# Mutating a minibinder against a DUF952 domain-containing protein

The target was a DUF952 domain-containing protein from Bacteroidota.

Target sequence: MMLLHHIVTPEWWAKFEGLSHYESETLAQETFIHFSTPEQVEGTLNRFFVGVPRLILLHINQDLLEAELKFESAGDHGVFPHLYGKLNMSAVTQVEVIQPDTDGIWKR

Starting binder sequence: SLYKEVLEYLKERLSKEEFDRMVDEEGPQVMRRMEYARKLGTKKLRRRILESLIEQVRDLMESGRAPQ

Co-folded model of the target and the binder:
Amino acid sequence: MMLLHHIVTPEWWAKFEGLSHYESETLAQETFIHFSTPEQVEGTLNRFFVGVPRLILLHINQDLLEAELKFESAGDHGVFPHLYGKLNMSAVTQVEVIQPDTDGIWKR
Amino acid sequence: SLYKEVLEYLKERLSKEEFDRMVDEEGPQVMRRMEYARKLGTKKLRRRILESLIEQVRDLMESGRAPQ
Repeated sequence: MMLLHHIVTPEWWAKFEGLSHYESETLAQETFIHFSTPEQVEGTLNRFFVGVPRLILLHINQDLLEAELKFESAGDHGVFPHLYGKLNMSAVTQVEVIQPDTDGIWKR
Repeated sequence: SLYKEVLEYLKERLSKEEFDRMVDEEGPQVMRRMEYARKLGTKKLRRRILESLIEQVRDLMESGRAPQ
């Protein structure tokens, strides 16, 4: 199984609980949903989610995705998975609540 | 609404276009993160939040894409 992740706020995630497909907040503007590999999660959290007390980390089985997955360059930050379309909920294997440490630092 | 100190910090470090973009699109989020850092009592976290947000808005202005 090839594990991927998506990071989302609890408030945004709540809009899609019980639905068959999920859309990230930026999907319409960017045409893809941002994913991360397991190795990329800590870095992404500490770049974009500093000062956020709680997030949802989706665990995603790459093999079950309906939309097209592309691994694309994000400039100097490496190659990241992008899903061009909605995320079918059937590919989500775990919904994990994550929080930073007591100093506000994200650790994975 | 945003704290005066936060607004002045950002205004000194961002272009007018970057500042207006951040306030218009992310103002409430910025203040929520700063309040969280205030509750933890760490100046280091407050600095990290501001640095992260500055990087994000600059990336947005260069690419035209949201960082999320």

All structures and binding outcomes described here were predicted by computer, not measured.

## Step 1: Arg33Trp

Binder Arg33, in helix 2, hydrogen-bonded to the backbone of target Phe48 and Val50 and lay against target Gly51 and Val52. Replacing it with tryptophan was predicted to impair binding severely, and no reliable complex emerged. A rigid indole probably could not reproduce the bonds made by arginine's guanidinium group.

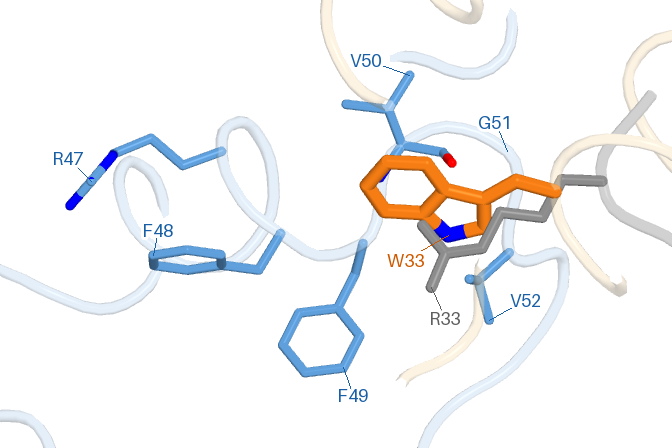
Arg33Trp overlaid on the earlier pose, with the old side chain gray, the new one orange and target residues Arg47 to Val52 blue. Here and below, any dashes link polar atoms that lie close in one sampled model; only those that persist from model to model count as bonds in the text.

## Step 2: Arg33Gln

The same backbone-binding arginine became glutamine. This variant underperformed the starting design by a wide margin in silico and could not be placed with confidence. Glutamine can donate hydrogen bonds, so polarity alone appeared insufficient without arginine's reach or charge.

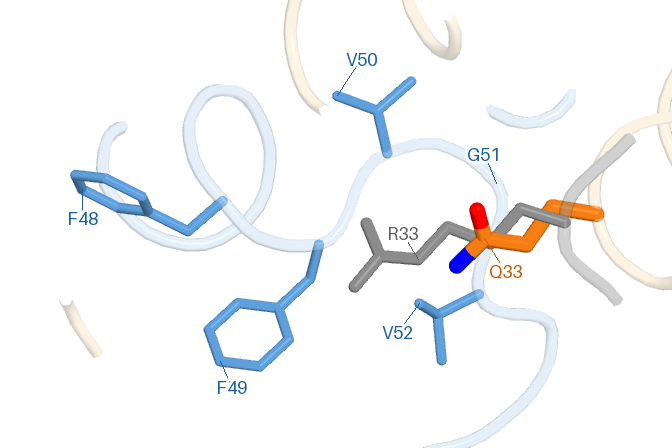
Arg33Gln beside target residues Phe48 to Val52.

## Step 3: Ser63Thr

Binder Ser63, in helix 3, had no lasting contact with the target and was changed to threonine. The mutation was predicted to improve binding, and the variant became the working design. Thr63 made no steady contact either, but binder Gln68 gained a hydrogen bond to target His34 and packing against target His34 and Phe80. The added methyl group may have acted indirectly, by positioning the binder's C-terminal tail.

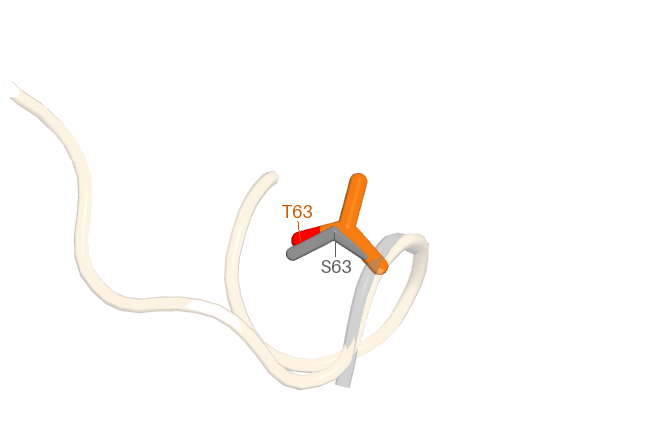
Ser63Thr, with no target residue near enough to be drawn.

## Step 4: Arg33Ala + Ile49Thr + Gly64Ser + Ala66Gly

Besides Arg33, this step changed binder Ile49, which rested on target Val50 and Gly51 from helix 3, and two tail residues. Of these, Gly64 had no steady partner, while the backbone of Ala66 hydrogen-bonded to target Glu30. The set was expected to hurt greatly and gave no dependable pose. Losing the arginine was a plausible cause, although the effects could not be separated.

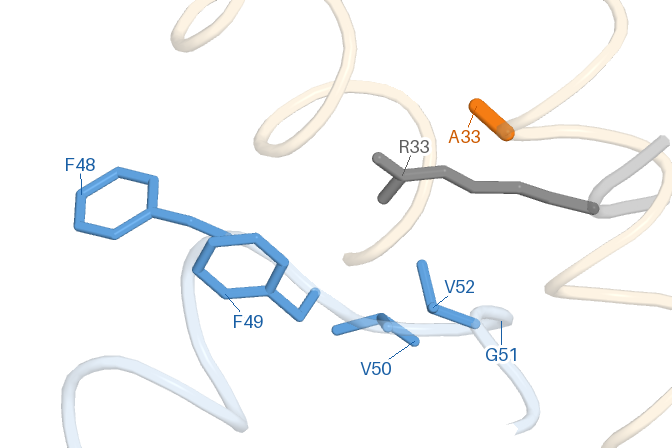
Arg33Ala overlaid on the earlier pose, near target residues Phe48 to Val52.

## Step 5: Ile49Met

Binder Ile49, against target Val50 and Gly51, was changed alone to methionine. The variant fell far below the working design in silico, and its placement became uncertain. Both residues are hydrophobic, which suggested that shape mattered: a long, flexible chain may fit poorly where a compact, beta-branched one sat.

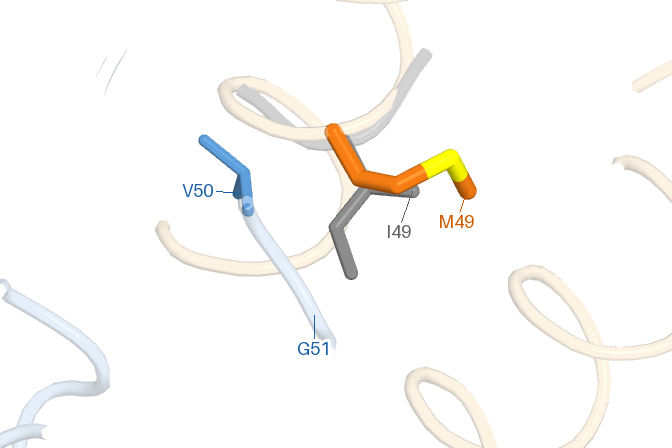
Ile49Met beside target Val50 and Gly51.

## Step 6: Tyr36Glu + Thr42Asp + Glu55Lys + Pro67Ala

In the binder, Tyr36 of helix 2 covered target Gly51 and Pro53, Glu55 of helix 3 formed a salt bridge with target Arg47, and tail residue Pro67 touched target Phe48. Loop residue Thr42 had no stable contact. Together the mutations were predicted to impair binding sharply, leaving no credible complex. Lysine might have repelled target Arg47, and glutamate lacked tyrosine's flat packing surface, but neither effect was isolated.

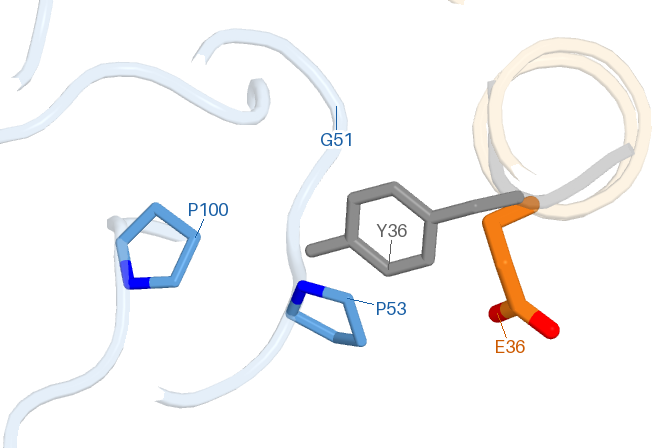
Tyr36Glu overlaid on the earlier pose, with target Gly51, Pro53 and Pro100.

## Step 7: Asp59Asn

Binder Asp59, in helix 3, had paired with target Arg47 at the start but held no steady contact in the working design. Its conversion to neutral asparagine was expected to hurt. Asn59 also lacked a partner, while target His34 lost its hydrogen bond to binder Gln68 and gained one to the backbone of binder Ala66. This exchange did not clearly explain the decline.

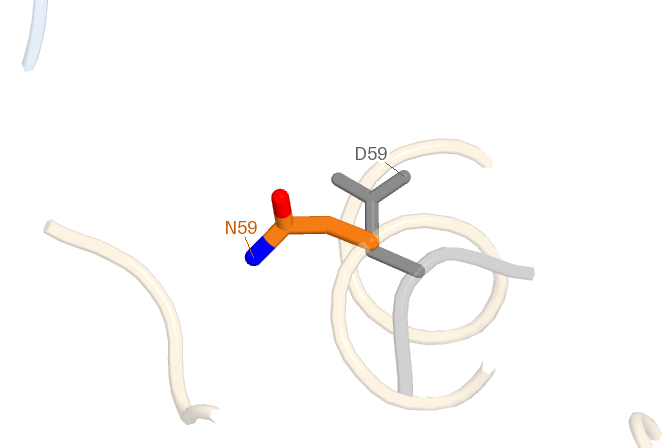
Asp59Asn, with no target residue close enough to show.

## Step 8: Arg65Trp

Arg65, in the binder's tail, lay against target Glu30 and Phe32. With tryptophan there, the design underperformed in silico. The new ring met target His34, Phe48 and Ala74, but binder Ala66 lost its bond to target Glu30, and binder Gln68 lost its bond to target His34 and its packing with target Phe80. The bulky ring seemed to gain contacts at its neighbors' expense.

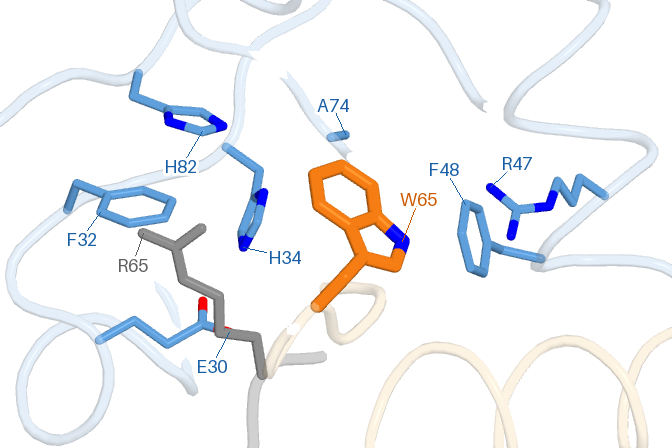
Arg65Trp among target residues including Glu30, Phe32, His34, Phe48 and Ala74.

## Step 9: Tyr36Glu + Leu45Glu + Ser52Val + Pro67Ala

The earlier mutations of binder Tyr36 and Pro67 returned with two in helix 3. There, Leu45 touched target Gly104, and Ser52 hydrogen-bonded to the backbone of target Arg47 while resting on target Val50. The combination was predicted to impair binding greatly, and no convincing pose remained. Likely contributors were the charges placed at packing sites and valine's lack of a hydroxyl group.

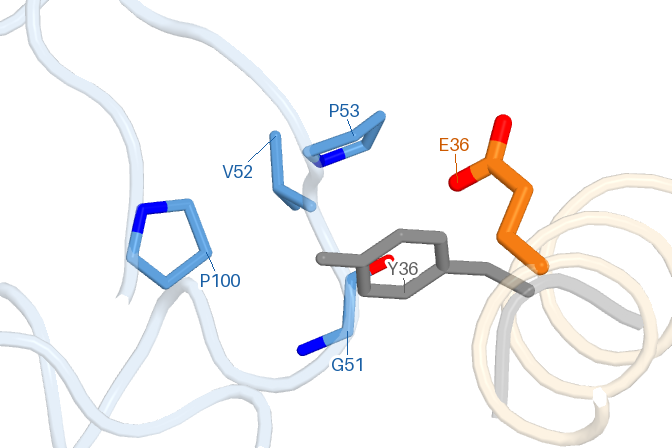
Tyr36Glu overlaid on the earlier pose, with target Gly51, Val52, Pro53 and Pro100.

## Step 10: Tyr36Asn + Ile49Ser + Ala66Asn + Gln68Trp

Binder Tyr36 and Ile49 both touched target Gly51. In the tail, Ala66 bonded to target Glu30, and Gln68 hydrogen-bonded to target His34 while nestling against it and target Phe48 and Phe80. Changing all four was expected to hurt badly, and the binder had no well-defined position. Small polar residues at 36 and 49 may have removed needed nonpolar surface, though the tail mutations could also have contributed.

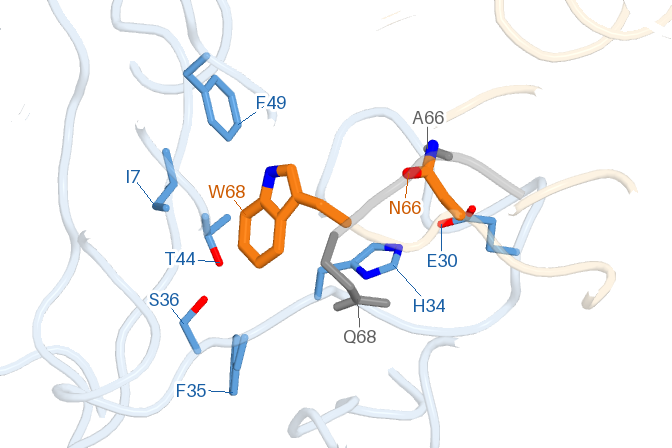
Gln68Trp and Ala66Asn with target residues including Glu30, His34, Ser36 and Thr44.

## Step 11: Arg33Asp

Aspartate replaced binder Arg33, the partner of the target backbone at Phe48 and Val50. The variant underperformed heavily in silico, without a trustworthy pose. A short carboxylate cannot donate hydrogen bonds to backbone carbonyls, which probably made it unsuitable here.

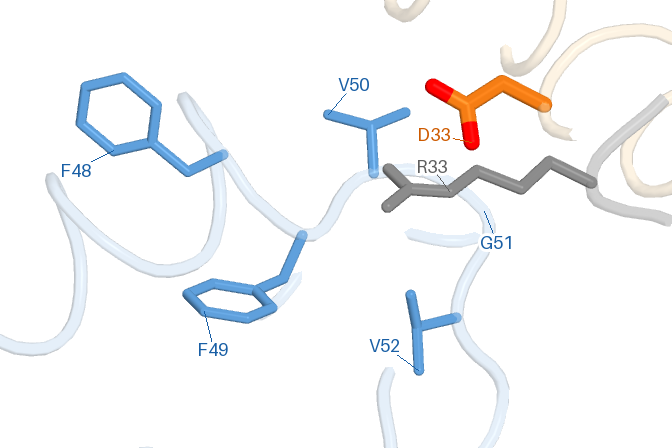
Arg33Asp beside target residues Phe48 to Val52.

## Step 12: Tyr36Ser + Arg48Tyr + Gln56Asn + Gln68His

Binder Tyr36 and Gln68 changed along with two residues of helix 3. Binder Arg48 hydrogen-bonded to target Asn46 and touched target Val50, while binder Gln56 lay against target Phe48 and bonded to its backbone. The set was predicted to impair binding severely, and the complex could not be modelled reliably. Shorter side chains at 36 and 56 may have fallen short of their partners, but no single cause was identifiable.

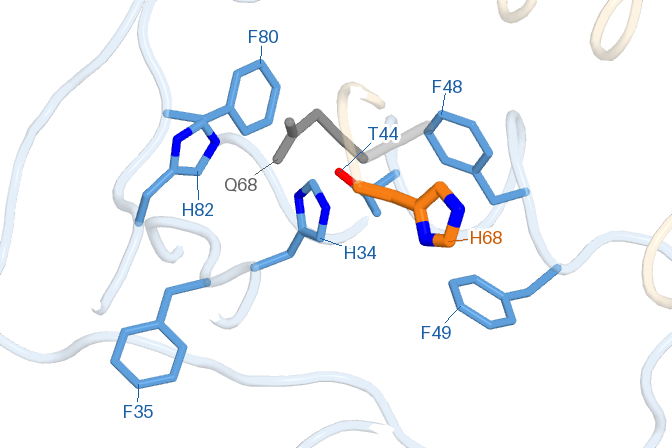
Gln68His with target residues including His34, Thr44, Phe48 and Phe80.

## Step 13: Arg32Ala + Thr42Ser + Asp59Asn + Pro67Leu

Of these binder residues, only Pro67 had a steady contact, with target Phe48; Arg32 in helix 2, Thr42 and Asp59 had none. The variant outperformed the working design in silico, and all four mutations were carried forward. Leu67 still touched target Phe48, while binder Gln68 lost its hydrogen bond to target His34. Leucine may have fitted the aromatic ring better, but its effect was not isolated. Asp59Asn, unfavorable alone, was either outweighed or behaved differently in this company.

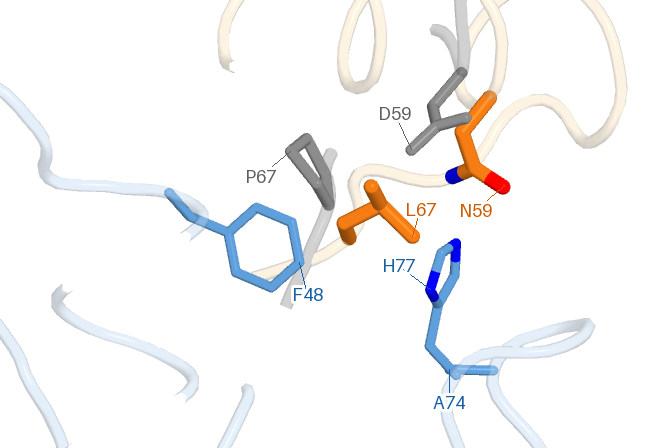
Pro67Leu and Asp59Asn with target Phe48, Ala74 and His77.

## Step 14: Arg33Tyr

Binder Arg33, still bonded to the backbone of target Phe48 and Val50, became tyrosine. This was expected to hurt greatly, and no secure pose was found. Like the other replacements tried here, tyrosine presumably lacked arginine's combination of flexible reach, positive charge and multiple hydrogen-bond donors.

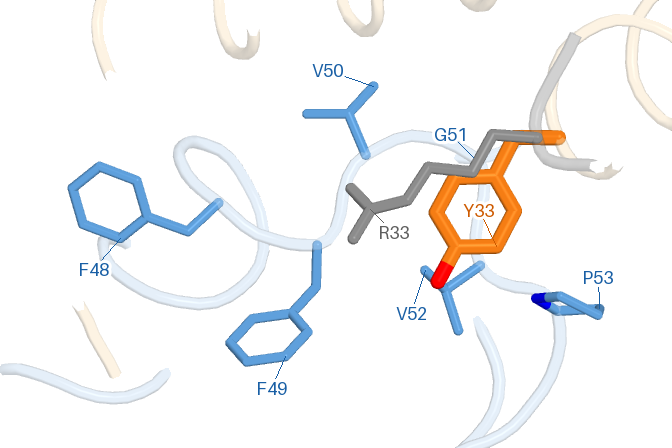
Arg33Tyr overlaid on the earlier pose, with target residues Phe48 to Pro53.

## Step 15: Ile49Val

Binder Ile49, on target Val50 and Gly51, was shortened by one carbon to valine. The mutation was predicted to improve binding and joined the working design. Val49 kept only the contact with target Val50, and binder Gln68 gained a hydrogen bond to target Ser36. A smaller side chain that was still beta-branched and nonpolar may have let the binder settle more comfortably.

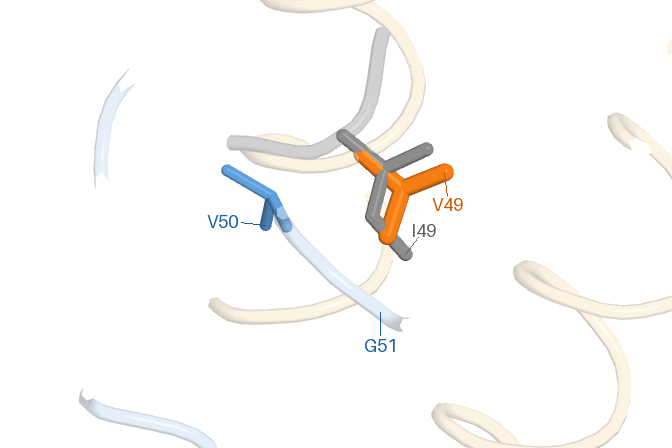
Ile49Val beside target Val50 and Gly51.

## Step 16: Val49Phe

The binder's new Val49, touching target Val50, was changed to phenylalanine. The variant underperformed by a large margin in silico. Phe49 still met target Val50, as binder Leu45 now did, and binder Glu55 gained a hydrogen bond to target His77. However, binder Arg33 lost its bonds to the target backbone, and binder Ser52 no longer rested on target Val50. The ring probably wedged the central interface apart.

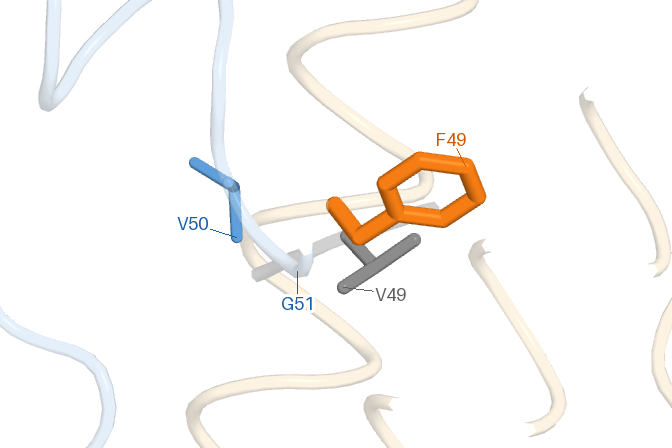
Val49Phe beside target Val50 and Gly51.

## Step 17: Arg48Asp

Binder Arg48, which by now only leaned on target Val50, was replaced with aspartate. This was predicted to impair binding strongly and left the pose unresolved. Arginine's long aliphatic stem may have supplied packing that aspartate could not, and the charge reversal may also have mattered.

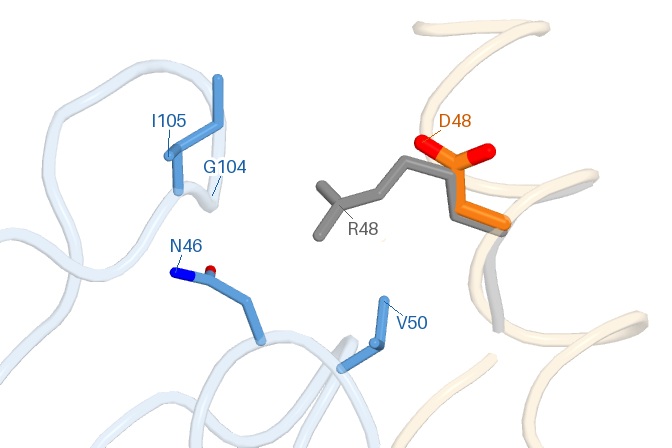
Arg48Asp overlaid on the earlier pose, with target Asn46, Val50, Gly104 and Ile105.

## Step 18: Glu26Gln + Leu40Lys + Ser42Thr + Leu67Pro

In binder helix 2, Glu26 had no steady contact and Leu40 only grazed target Thr102, Asp103 and Gly104. The other two mutations restored starting residues, replacing the unpartnered Ser42 and Leu67, which lay on target Phe48. The set was expected to hurt severely and yielded no reliable complex. This was consistent with a useful role for Leu67, but a new charge at position 40 or the other changes could equally have been responsible.

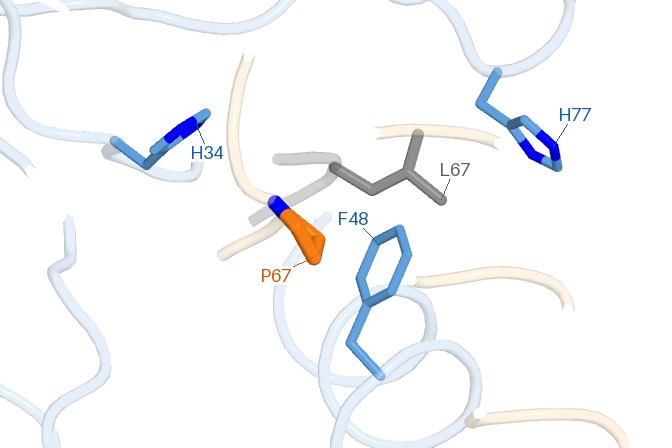
Leu67Pro with target His34, Phe48 and His77.

## The final design and what the target favored

The best design was that of step 15, carrying Arg32Ala + Thr42Ser + Ile49Val + Asp59Asn + Ser63Thr + Pro67Leu. It far outperformed the starting design in silico, and its interface was predicted with confidence.

Final binder sequence: SLYKEVLEYLKERLSKEEFDRMVDEEGPQVMARMEYARKLGSKKLRRRVLESLIEQVRNLMETGRALQ

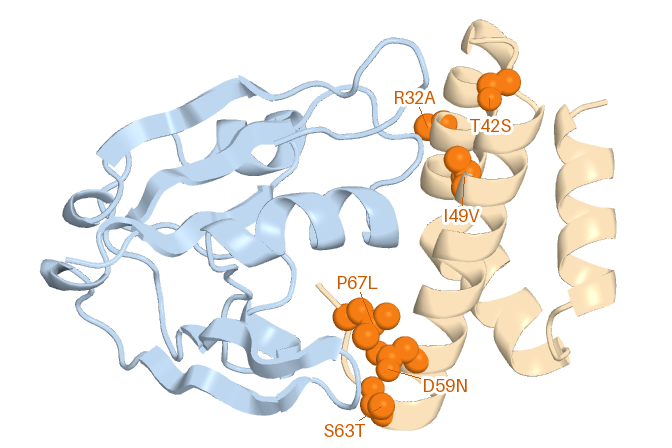
The final complex, with the target pale blue, the binder pale orange and side chains that differ from the start as orange spheres.

The predictions favored a binder that gripped the target from Arg47 to Pro53, combining hydrogen bonds to its backbone with close packing. Binder position 33 called for arginine, as aromatic, amide and acidic replacements all fared much worse. Position 49 called for a compact, beta-branched hydrophobic residue, with valine ahead of isoleucine and methionine and phenylalanine to be avoided. At position 48, arginine was strongly preferred to aspartate.

Around these, the best design kept the ring of Tyr36 on target Gly51 and Pro53, the hydrogen bonds of Ser52 and Gln56 to the target backbone, and acidic Glu55 opposite target Arg47. These binder residues were changed only in groups, so the case for each was less direct.

The binder's tail formed a second patch, with Arg65 on target Phe32, the Ala66 backbone bonded to target Glu30, nonpolar Leu67 on target Phe48, and polar Gln68 bonded to target His34 and Ser36. At both patches, the predictions disfavored bulky rings that added contacts while displacing existing hydrogen bonds.